# Fitting a nanobody to the surface of ImuA

The surface that this nanobody covered was a patch of strands and neighbouring loops, offering a tryptophan, several aliphatic side chains, an accessible stretch of backbone and an aspartate. It belonged to ImuA, a translesion DNA synthesis-associated protein from Hahella.

Target sequence: MLEQAINRGQVWRGKHFSSVPIKGLDTGFPSLNQALADGGWPADGVTEIEYRSLGMGEVSLLFPALAPLSHQDQWILWVAPPYPLYAPALINGGLSLYNNLIIQPQSRRDLLWSIEESLKSSSSSAVLAWPESMRPEHVRRLQIIATQQQKPCFLFQDRQYANSPSSLRACLKMLPQGGLCVEIQKQRRGWAAAKVAINPPHPLSFLIRPPFPSAAESDAHRKIVR

Starting nanobody: QVQLAESGGGLVQPGGSLRLSCSASGGNPIFGELGWYRQAPGKQRELVASITFILDITTNYADSVKGRFTISRDNVEKRVYLEMNNLKPEDTAVYYCNAKSPRKEYWGQGTQVTVSS

Modelled complex:
Amino acid sequence: MLEQAINRGQVWRGKHFSSVPIKGLDTGFPSLNQALADGGWPADGVTEIEYRSLGMGEVSLLFPALAPLSHQDQWILWVAPPYPLYAPALINGGLSLYNNLIIQPQSRRDLLWSIEESLKSSSSSAVLAWPESMRPEHVRRLQIIATQQQKPCFLFQDRQYANSPSSLRACLKMLPQGGLCVEIQKQRRGWAAAKVAINPPHPLSFLIRPPFPSAAESDAHRKIVR
Amino acid sequence: QVQLAESGGGLVQPGGSLRLSCSASGGNPIFGELGWYRQAPGKQRELVASITFILDITTNYADSVKGRFTISRDNVEKRVYLEMNNLKPEDTAVYYCNAKSPRKEYWGQGTQVTVSS
């Protein structure tokens, strides 16, 4: 099965007399890899992931691709995550704890700048970010940088622009039985839209903690006895 | 190669204030933890204050400086600061900047802080 898939790809690309490397990051889900133009998540571009609610598996979906990167001498950069990273979930997903760095920008301008600088840094292997809905001109800039730096950039958004110039746009939906449907809405090189059902390798309910407590609870938590 | 440089040390009276600064040069590294350590003559180097960005953003202070010292970072630049207020003679030491990447730890050359009564 794997050997046949590789042979079919090699034969198809042989017509161009060019190298035929699979450029994408292995998603850890064979059916999803087969639906993606790069054979995995774009390794040199922007992937936009639309989610409906936090904690639906939108982050754990990436753990198989992130795990190998987390064991290198580079950071996985988490820009403006909407909740603290839950160490047991990362361990259960196979990630090293010590390679995940949090960046919390103070403004939308600082957020965009932080994503750009994160991509440009020789210290990073991947960038995950939670912008609000990002306009196509900003996505274009990030896409150019990600391609130049040959780094994956994942944008988590609760809505997307249809004409966004990213390498991949996907929308996530929960399946009734507890898996995810990954709806590929656009990808590069004219590849067709697709819907792929997957079952993450571990329960979604324990991968990411709920968001921080309310402002009042956060203040009480930070109170320092003097 | 990454090099850390401290500045802002000097002589100050008890109750006074100083602001230490640390900058990095060489490459474009991103550090997961930044801190200030100090070493008085004949004593071991001890943590004064640190800030980590690994998994969460948290600060840690030695008990002897809580409420008097504040660590901070310039989000745009590769600078970390230590604001030292209500200085005491026992704060006299060489202060060192420390920075950590995934597999490397960096130290500055130190800056002298002297609090004389």

Nothing here was measured: the structures were predicted, and each effect on binding was judged by computation from the modelled interface.

At the start, the binder's CDR1 laid Ile30 against target Trp75 and Leu101, CDR2 paired its backbone with target Asn100 and Ile102, and CDR3 reached target Asp73. Each candidate was made from, and compared with, the best design so far, called the template.

## 1. Position 53

The first replacement in the binder was phenylalanine 53 to isoleucine. The phenylalanine had rested on target Leu101, with a backbone hydrogen bond to Ile102.

The change was predicted to be damaging. Isoleucine kept both contacts, while target Leu101 gained binder Ile54 as a partner and lost binder Ile30. That exchange did not clearly explain the result.

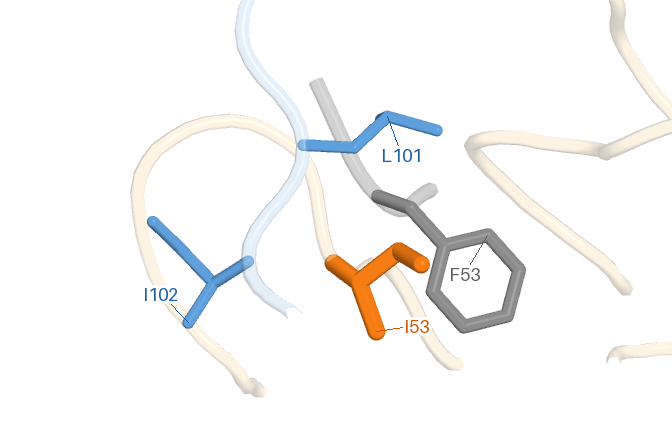
Phenylalanine 53 to isoleucine, with the old side chain in gray, the new one in orange, and target Leu101 and Ile102 in blue. These views use one predicted model apiece and draw its polar contacts as dashes; the text goes by what most predictions agree on, which may be fewer bonds.

## 2. Positions 32, 53 and 102

This candidate combined glycine 32 to arginine, phenylalanine 53 to valine and proline 102 to threonine. The glycine had grazed target Trp75 and Leu101, the phenylalanine had covered Leu101, and the proline had lain against Asp73, Gln74 and Trp75.

Together they were predicted to be severely damaging, and the binder could not be placed reliably. Arginine may have been too bulky for that hydrophobic spot, though its effect was not isolated.

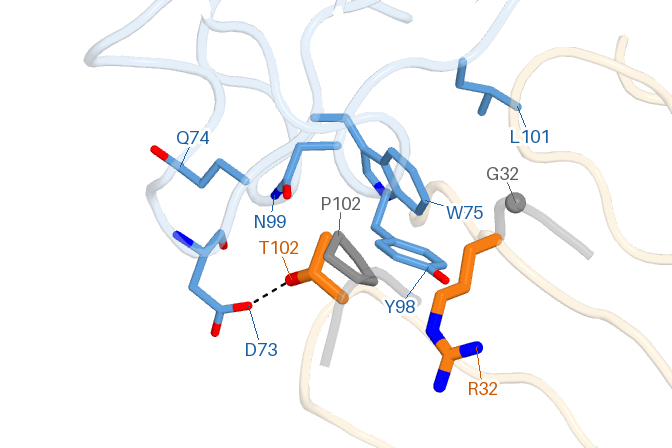
Proline 102 to threonine and glycine 32 to arginine, with target Asp73, Trp75 and Leu101.

## 3. Position 103

Next came arginine 103 to phenylalanine, at a residue that had formed a salt bridge with target Asp73.

The prediction called it damaging. The ring leaned on target His71, Gln72 and Asp73, and a backbone hydrogen bond reached Asp73, but these apparently did not make up for the lost polar side chain.

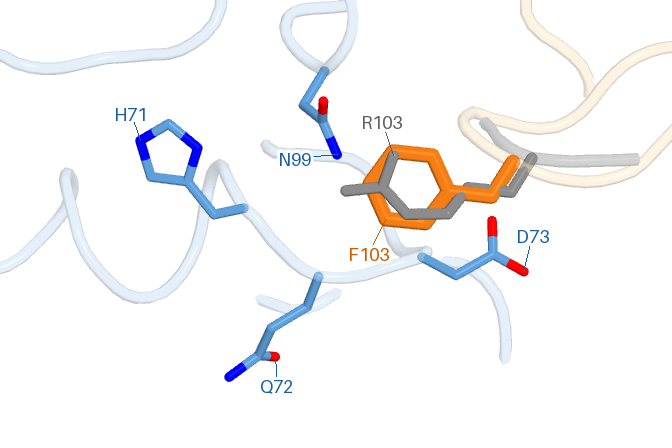
Arginine 103 to phenylalanine beside target His71, Gln72 and Asp73.

## 4. Position 103

The same salt-bridge partner of target Asp73 underwent another replacement, arginine 103 to asparagine.

This was predicted to be tolerated, with no real change, so the template stayed. Asparagine sat against target Asp73 and hydrogen-bonded to it, suggesting that a neutral polar side chain could stand in for the charge.

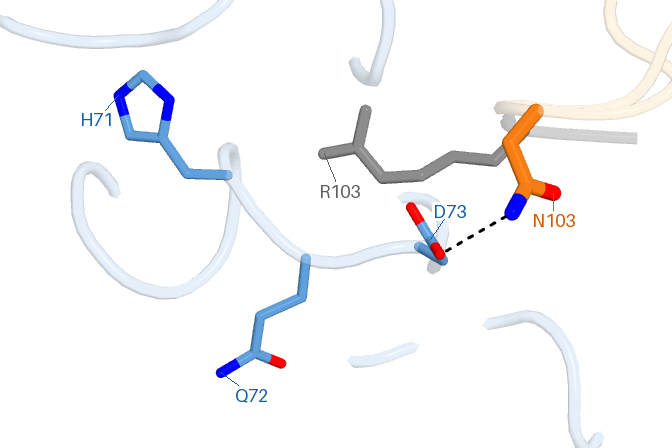
Arginine 103 to asparagine beside target His71, Gln72 and Asp73.

## 5. Positions 31, 56 and 100

Here the replacements were phenylalanine 31 to tyrosine, aspartate 56 to threonine and lysine 100 to glycine. The old residues had only brushed the target: the phenylalanine at Trp75 and Leu101, the aspartate at Pro84 and Ile102, and the lysine at Trp75.

The set was predicted to be tolerated, without gain, and was not kept. Although the binder shifted, all three positions stayed marginal, which probably explained the indifference.

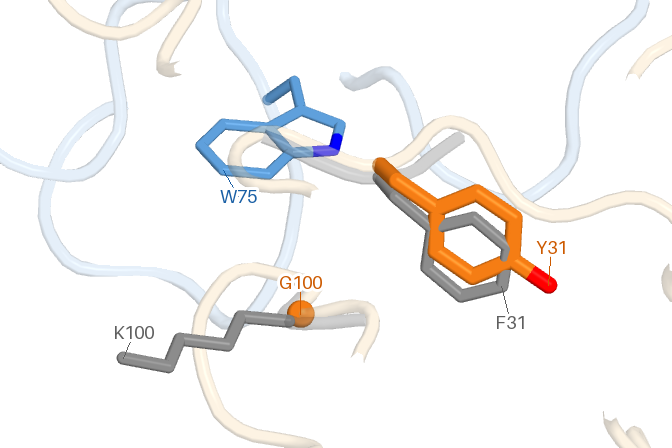
Phenylalanine 31 to tyrosine and lysine 100 to glycine near target Trp75.

## 6. Positions 53, 56 and 102

Phenylalanine 53 to isoleucine returned, alongside aspartate 56 to glutamate and proline 102 to lysine. On the target, the phenylalanine had engaged Leu101 and Ile102, the aspartate had skimmed Pro84 and Ile102, and the proline had covered Asp73 through Trp75.

Predicted to be advantageous, this candidate became the template. Lysine lay along target Asp73 and Trp75 and added a hydrogen bond to Asn99, while contacts at the other two positions changed little. Binder Ile54, Ile57 and Ser72 picked up target Leu101, Val225 and Ile224, respectively. The new hydrogen bond plausibly helped, but this comparison could not apportion credit.

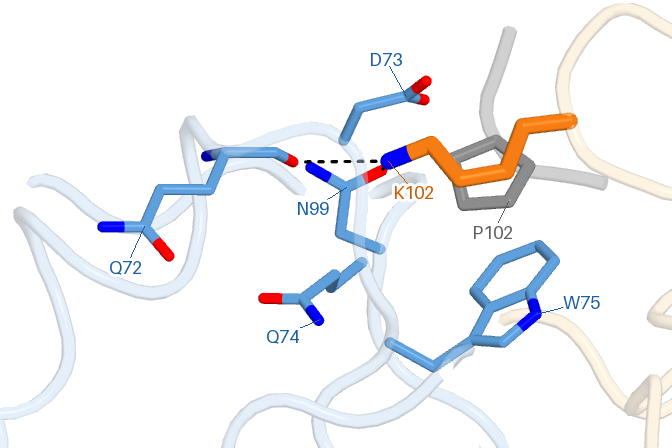
Proline 102 to lysine, with target Asp73, Trp75 and Asn99.

## 7. Position 102

A single reversal followed, lysine 102 to proline. The lysine had touched target Asp73 and Trp75 and bonded to Asn99.

Going back was predicted to be damaging, so lysine stayed. Proline covered target Asp73 through Trp75 but offered Asn99 no hydrogen bond, and packing elsewhere on Leu101, Ile224 and Val225 was lost. This isolated a benefit of lysine, probably owed to its reach and its hydrogen-bonding tip.

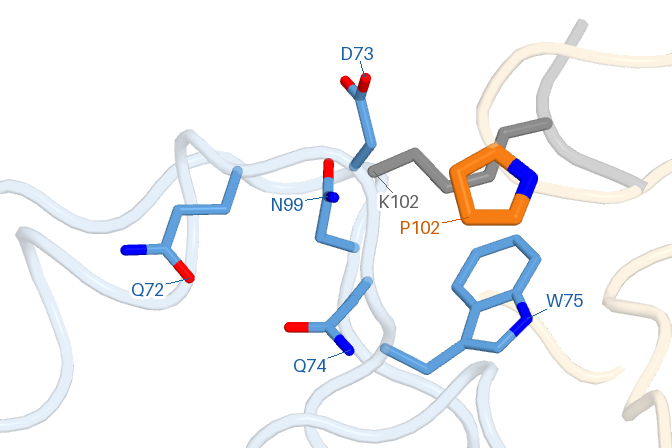
Lysine 102 to proline, with target Asp73, Trp75 and Asn99.

## 8. Positions 53, 55 and 57

CDR2 received isoleucine 53 to asparagine, leucine 55 to glutamate and isoleucine 57 to leucine. The first two had rested on target Leu101 and Leu85, respectively, while pairing with the target backbone. The third had met target Ile102, Gln104, His221 and Val225.

The combination was predicted to be very damaging, leaving no trustworthy binding arrangement. Placing polar and charged groups against leucines was a likely cause, since they would shed water without finding partners.

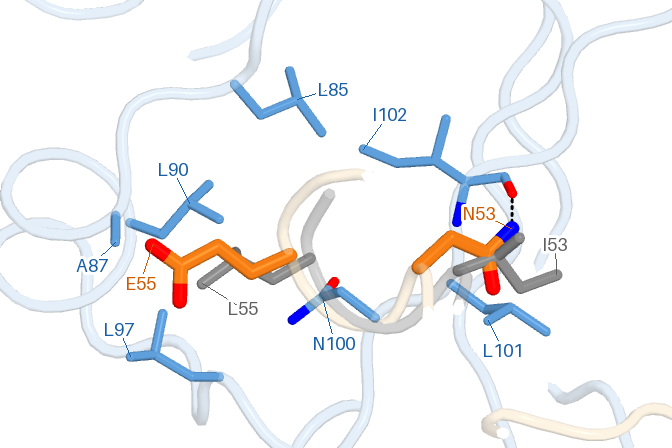
Leucine 55 to glutamate and isoleucine 53 to asparagine, with target Leu85, Asn100, Leu101 and Ile102.

## 9. Positions 53, 54 and 55

Three neighbours changed together: isoleucine 53 to leucine, isoleucine 54 to threonine and leucine 55 to glutamine. The middle residue had nestled against target Trp75, Tyr98 and Leu101, while its neighbours had held Leu101, Leu85 and the target backbone.

The predicted effect was heavily damaging, and the binder's position became uncertain. Losing hydrophobic side chains may again have undermined the backbone pairing, although no single replacement could be blamed.

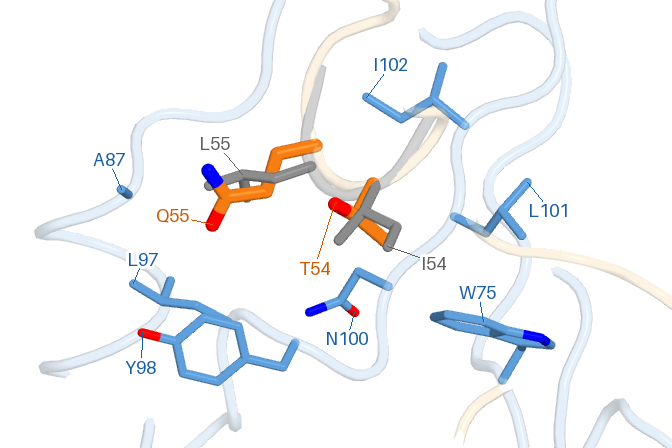
Leucine 55 to glutamine and isoleucine 54 to threonine, with target Trp75, Leu97, Tyr98 and Leu101.

## 10. Positions 29, 57 and 103

This candidate carried proline 29 to tryptophan, isoleucine 57 to alanine and arginine 103 to glycine. The proline had scarcely reached target Ser123, the isoleucine had contacted Ile102, Gln104, His221 and Val225, and the arginine had paired with Asp73.

It was predicted to be strongly damaging, and no dependable complex emerged. Trimming two interacting side chains could have accounted for this, as could a change in CDR1 shape.

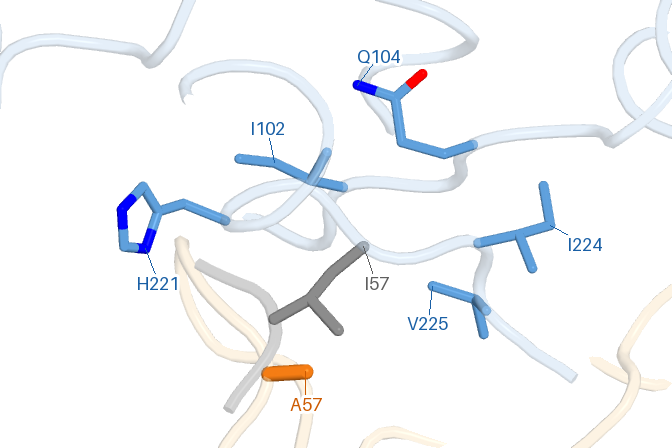
Isoleucine 57 to alanine, with target Ile102, Gln104, His221 and Val225.

## 11. Positions 55, 102 and 103

Leucine 55 to lysine came with lysine 102 to histidine and arginine 103 to lysine. The leucine had leaned on target Leu85, the original lysine had engaged Asp73, Trp75 and Asn99, and the arginine had bridged to Asp73.

These replacements were predicted to be severely damaging, with no credible placement to inspect. Every candidate with a polar residue at binder position 55 had now fared badly, hinting at a hydrophobic preference, though each had carried other changes.

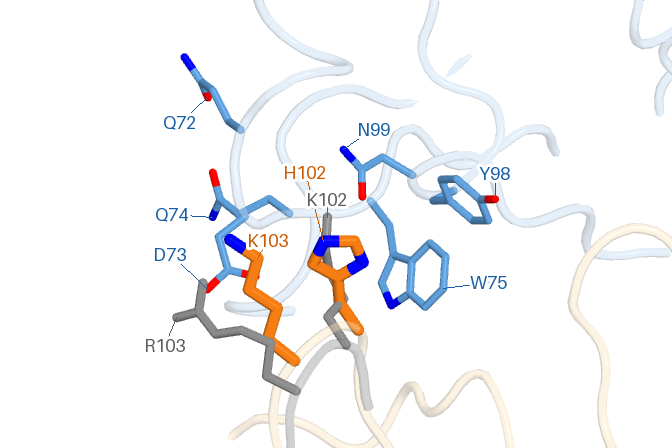
Lysine 102 to histidine and arginine 103 to lysine, with target Asp73, Trp75 and Asn99.

## 12. Position 32

Glycine 32 to alanine added a methyl group where the binder had made only glancing contact with target Trp75 and Leu101.

The addition was predicted to be advantageous and entered the template. Alanine settled against both residues, although binder Asn28 lost its contacts with target Ser121 and binder Ile30 lost its backbone hydrogen bond to target Trp75. Filling a small hydrophobic gap seemingly outweighed those losses.

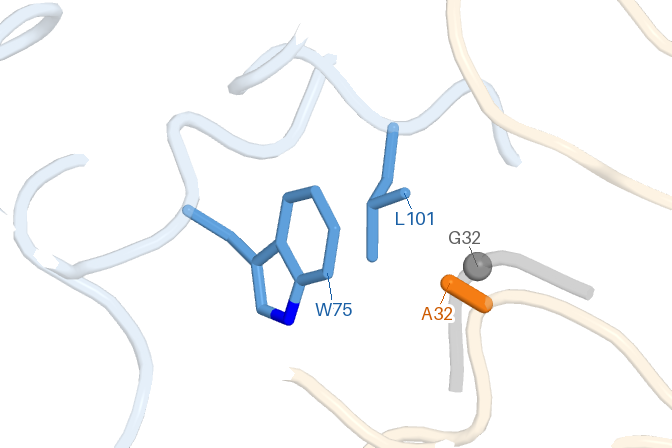
Glycine 32 to alanine beside target Trp75 and Leu101.

## 13. Position 30

The next replacement was isoleucine 30 to leucine, at a side chain lodged among target Trp75, Leu77, Leu101 and Ser121.

The swap was predicted to be tolerated but brought no advantage, so isoleucine remained. Leucine kept the same partners, while binder Ala32 and Ile54 lost touch with target Leu101. The site appeared to accept either aliphatic shape.

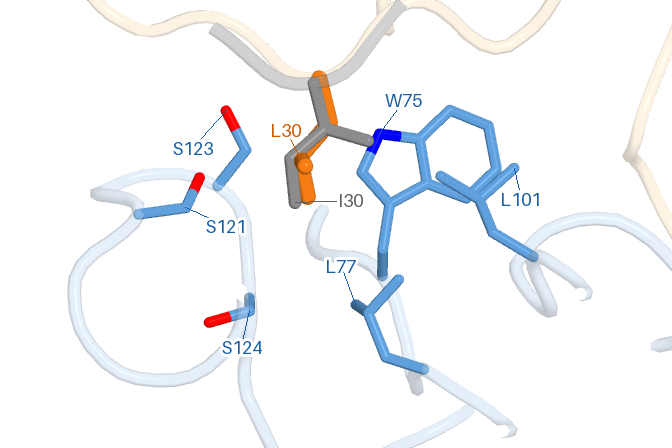
Isoleucine 30 to leucine among target Trp75, Leu77, Leu101 and Ser121.

## 14. Positions 30, 56 and 102

Isoleucine 30 to phenylalanine was joined by glutamate 56 to phenylalanine and lysine 102 to serine. The isoleucine had occupied the site just described, the glutamate had grazed target Ile102, and the lysine had spanned Asp73 through Trp75 and bonded to Asn99.

The prediction was that this would be highly damaging, and the binding geometry was left unresolved. Crowding by the ring at position 30 and the loss of lysine's reach were both possible reasons.

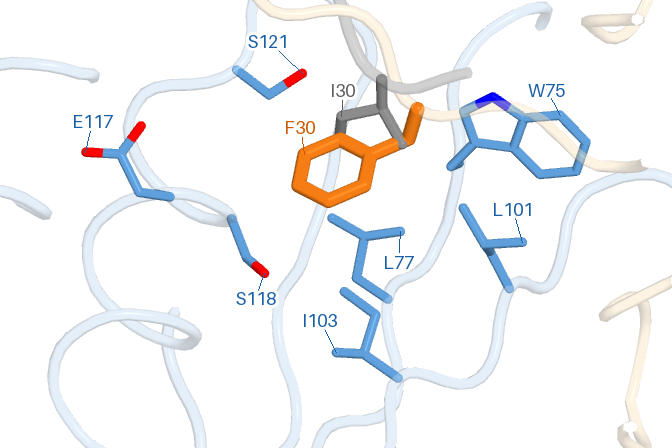
Isoleucine 30 to phenylalanine, with target Trp75, Leu77, Leu101 and Ser121.

## 15. Positions 53, 101 and 103

This candidate brought isoleucine 53 to serine, serine 101 to threonine and arginine 103 to tyrosine. The isoleucine had engaged target Leu101 and Ile102, the original serine had brushed Trp75, and the arginine had made its salt bridge with Asp73.

The trio was predicted to be advantageous and was carried forward. In a shifted pose, binder Ser53 kept the contact with target Leu101 and the backbone bond to Ile102, while the threonine found no steady partner. Tyrosine lay against target Asp73 and Ser123 and hydrogen-bonded to the Asp73 backbone. Binder Ala32 let go of target Leu101, and binder Ile51 of target Ile224 and Val225. Tyrosine's mix of ring and hydroxyl may have helped, but no replacement was tested alone.

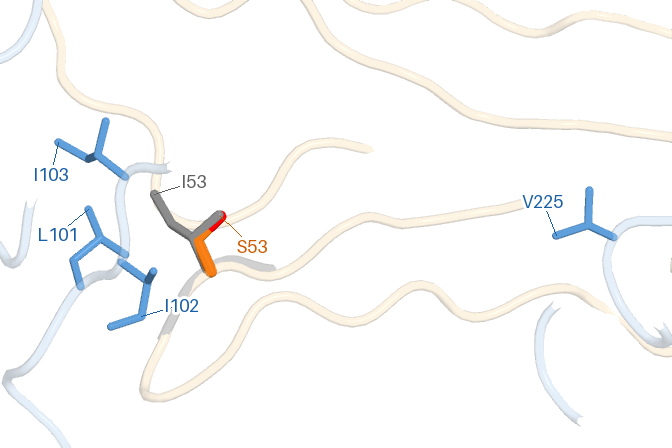
Isoleucine 53 to serine beside target Leu101 and Ile102.

## The resulting design and what the surface favored

Candidate 15 was the best design overall, with a predicted interface far better than the starting one.

Final nanobody: QVQLAESGGGLVQPGGSLRLSCSASGGNPIFAELGWYRQAPGKQRELVASITSILEITTNYADSVKGRFTISRDNVEKRVYLEMNNLKPEDTAVYYCNAKTKYKEYWGQGTQVTVSS

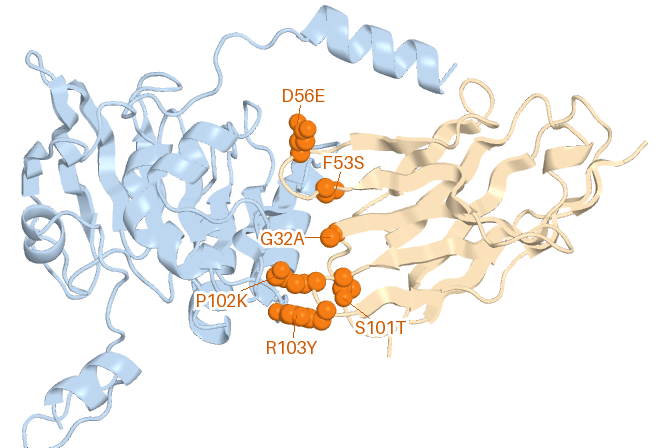
The whole final complex, with the target in pale blue, the binder in pale orange and the side chains that differ from the start as orange spheres.

The binder had acquired Ala32, Ser53, Glu56, Thr101, Lys102 and Tyr103. In its confidently modelled interface, its Asn28 also hydrogen-bonded to target Glu117, and its framework Val76 rested on target Asp110 and Trp113.

The predictions favored hydrophobic cover for target Trp75, Leu77 and Leu101, with isoleucine or leucine at binder position 30, alanine over glycine at 32, and isoleucine retained at 54. They also favored keeping binder positions 53 and 55 paired with the target backbone, with aliphatic side chains at 55 and 57 facing target Leu85 and Ile102. Binder position 53 held its backbone bond with very different side chains and followed no simple rule.

In CDR3, the predictions favored lysine at 102, reaching target Asn99, and a side chain capable of hydrogen bonding at 103, beside target Asp73, where a charge appeared optional. They disfavored proline at 102 and phenylalanine at 103. Less certainly, because these changes came only in combinations, they argued against bulky residues at 30 and 32, polar ones at 54 and 55, and a shortened side chain at 57.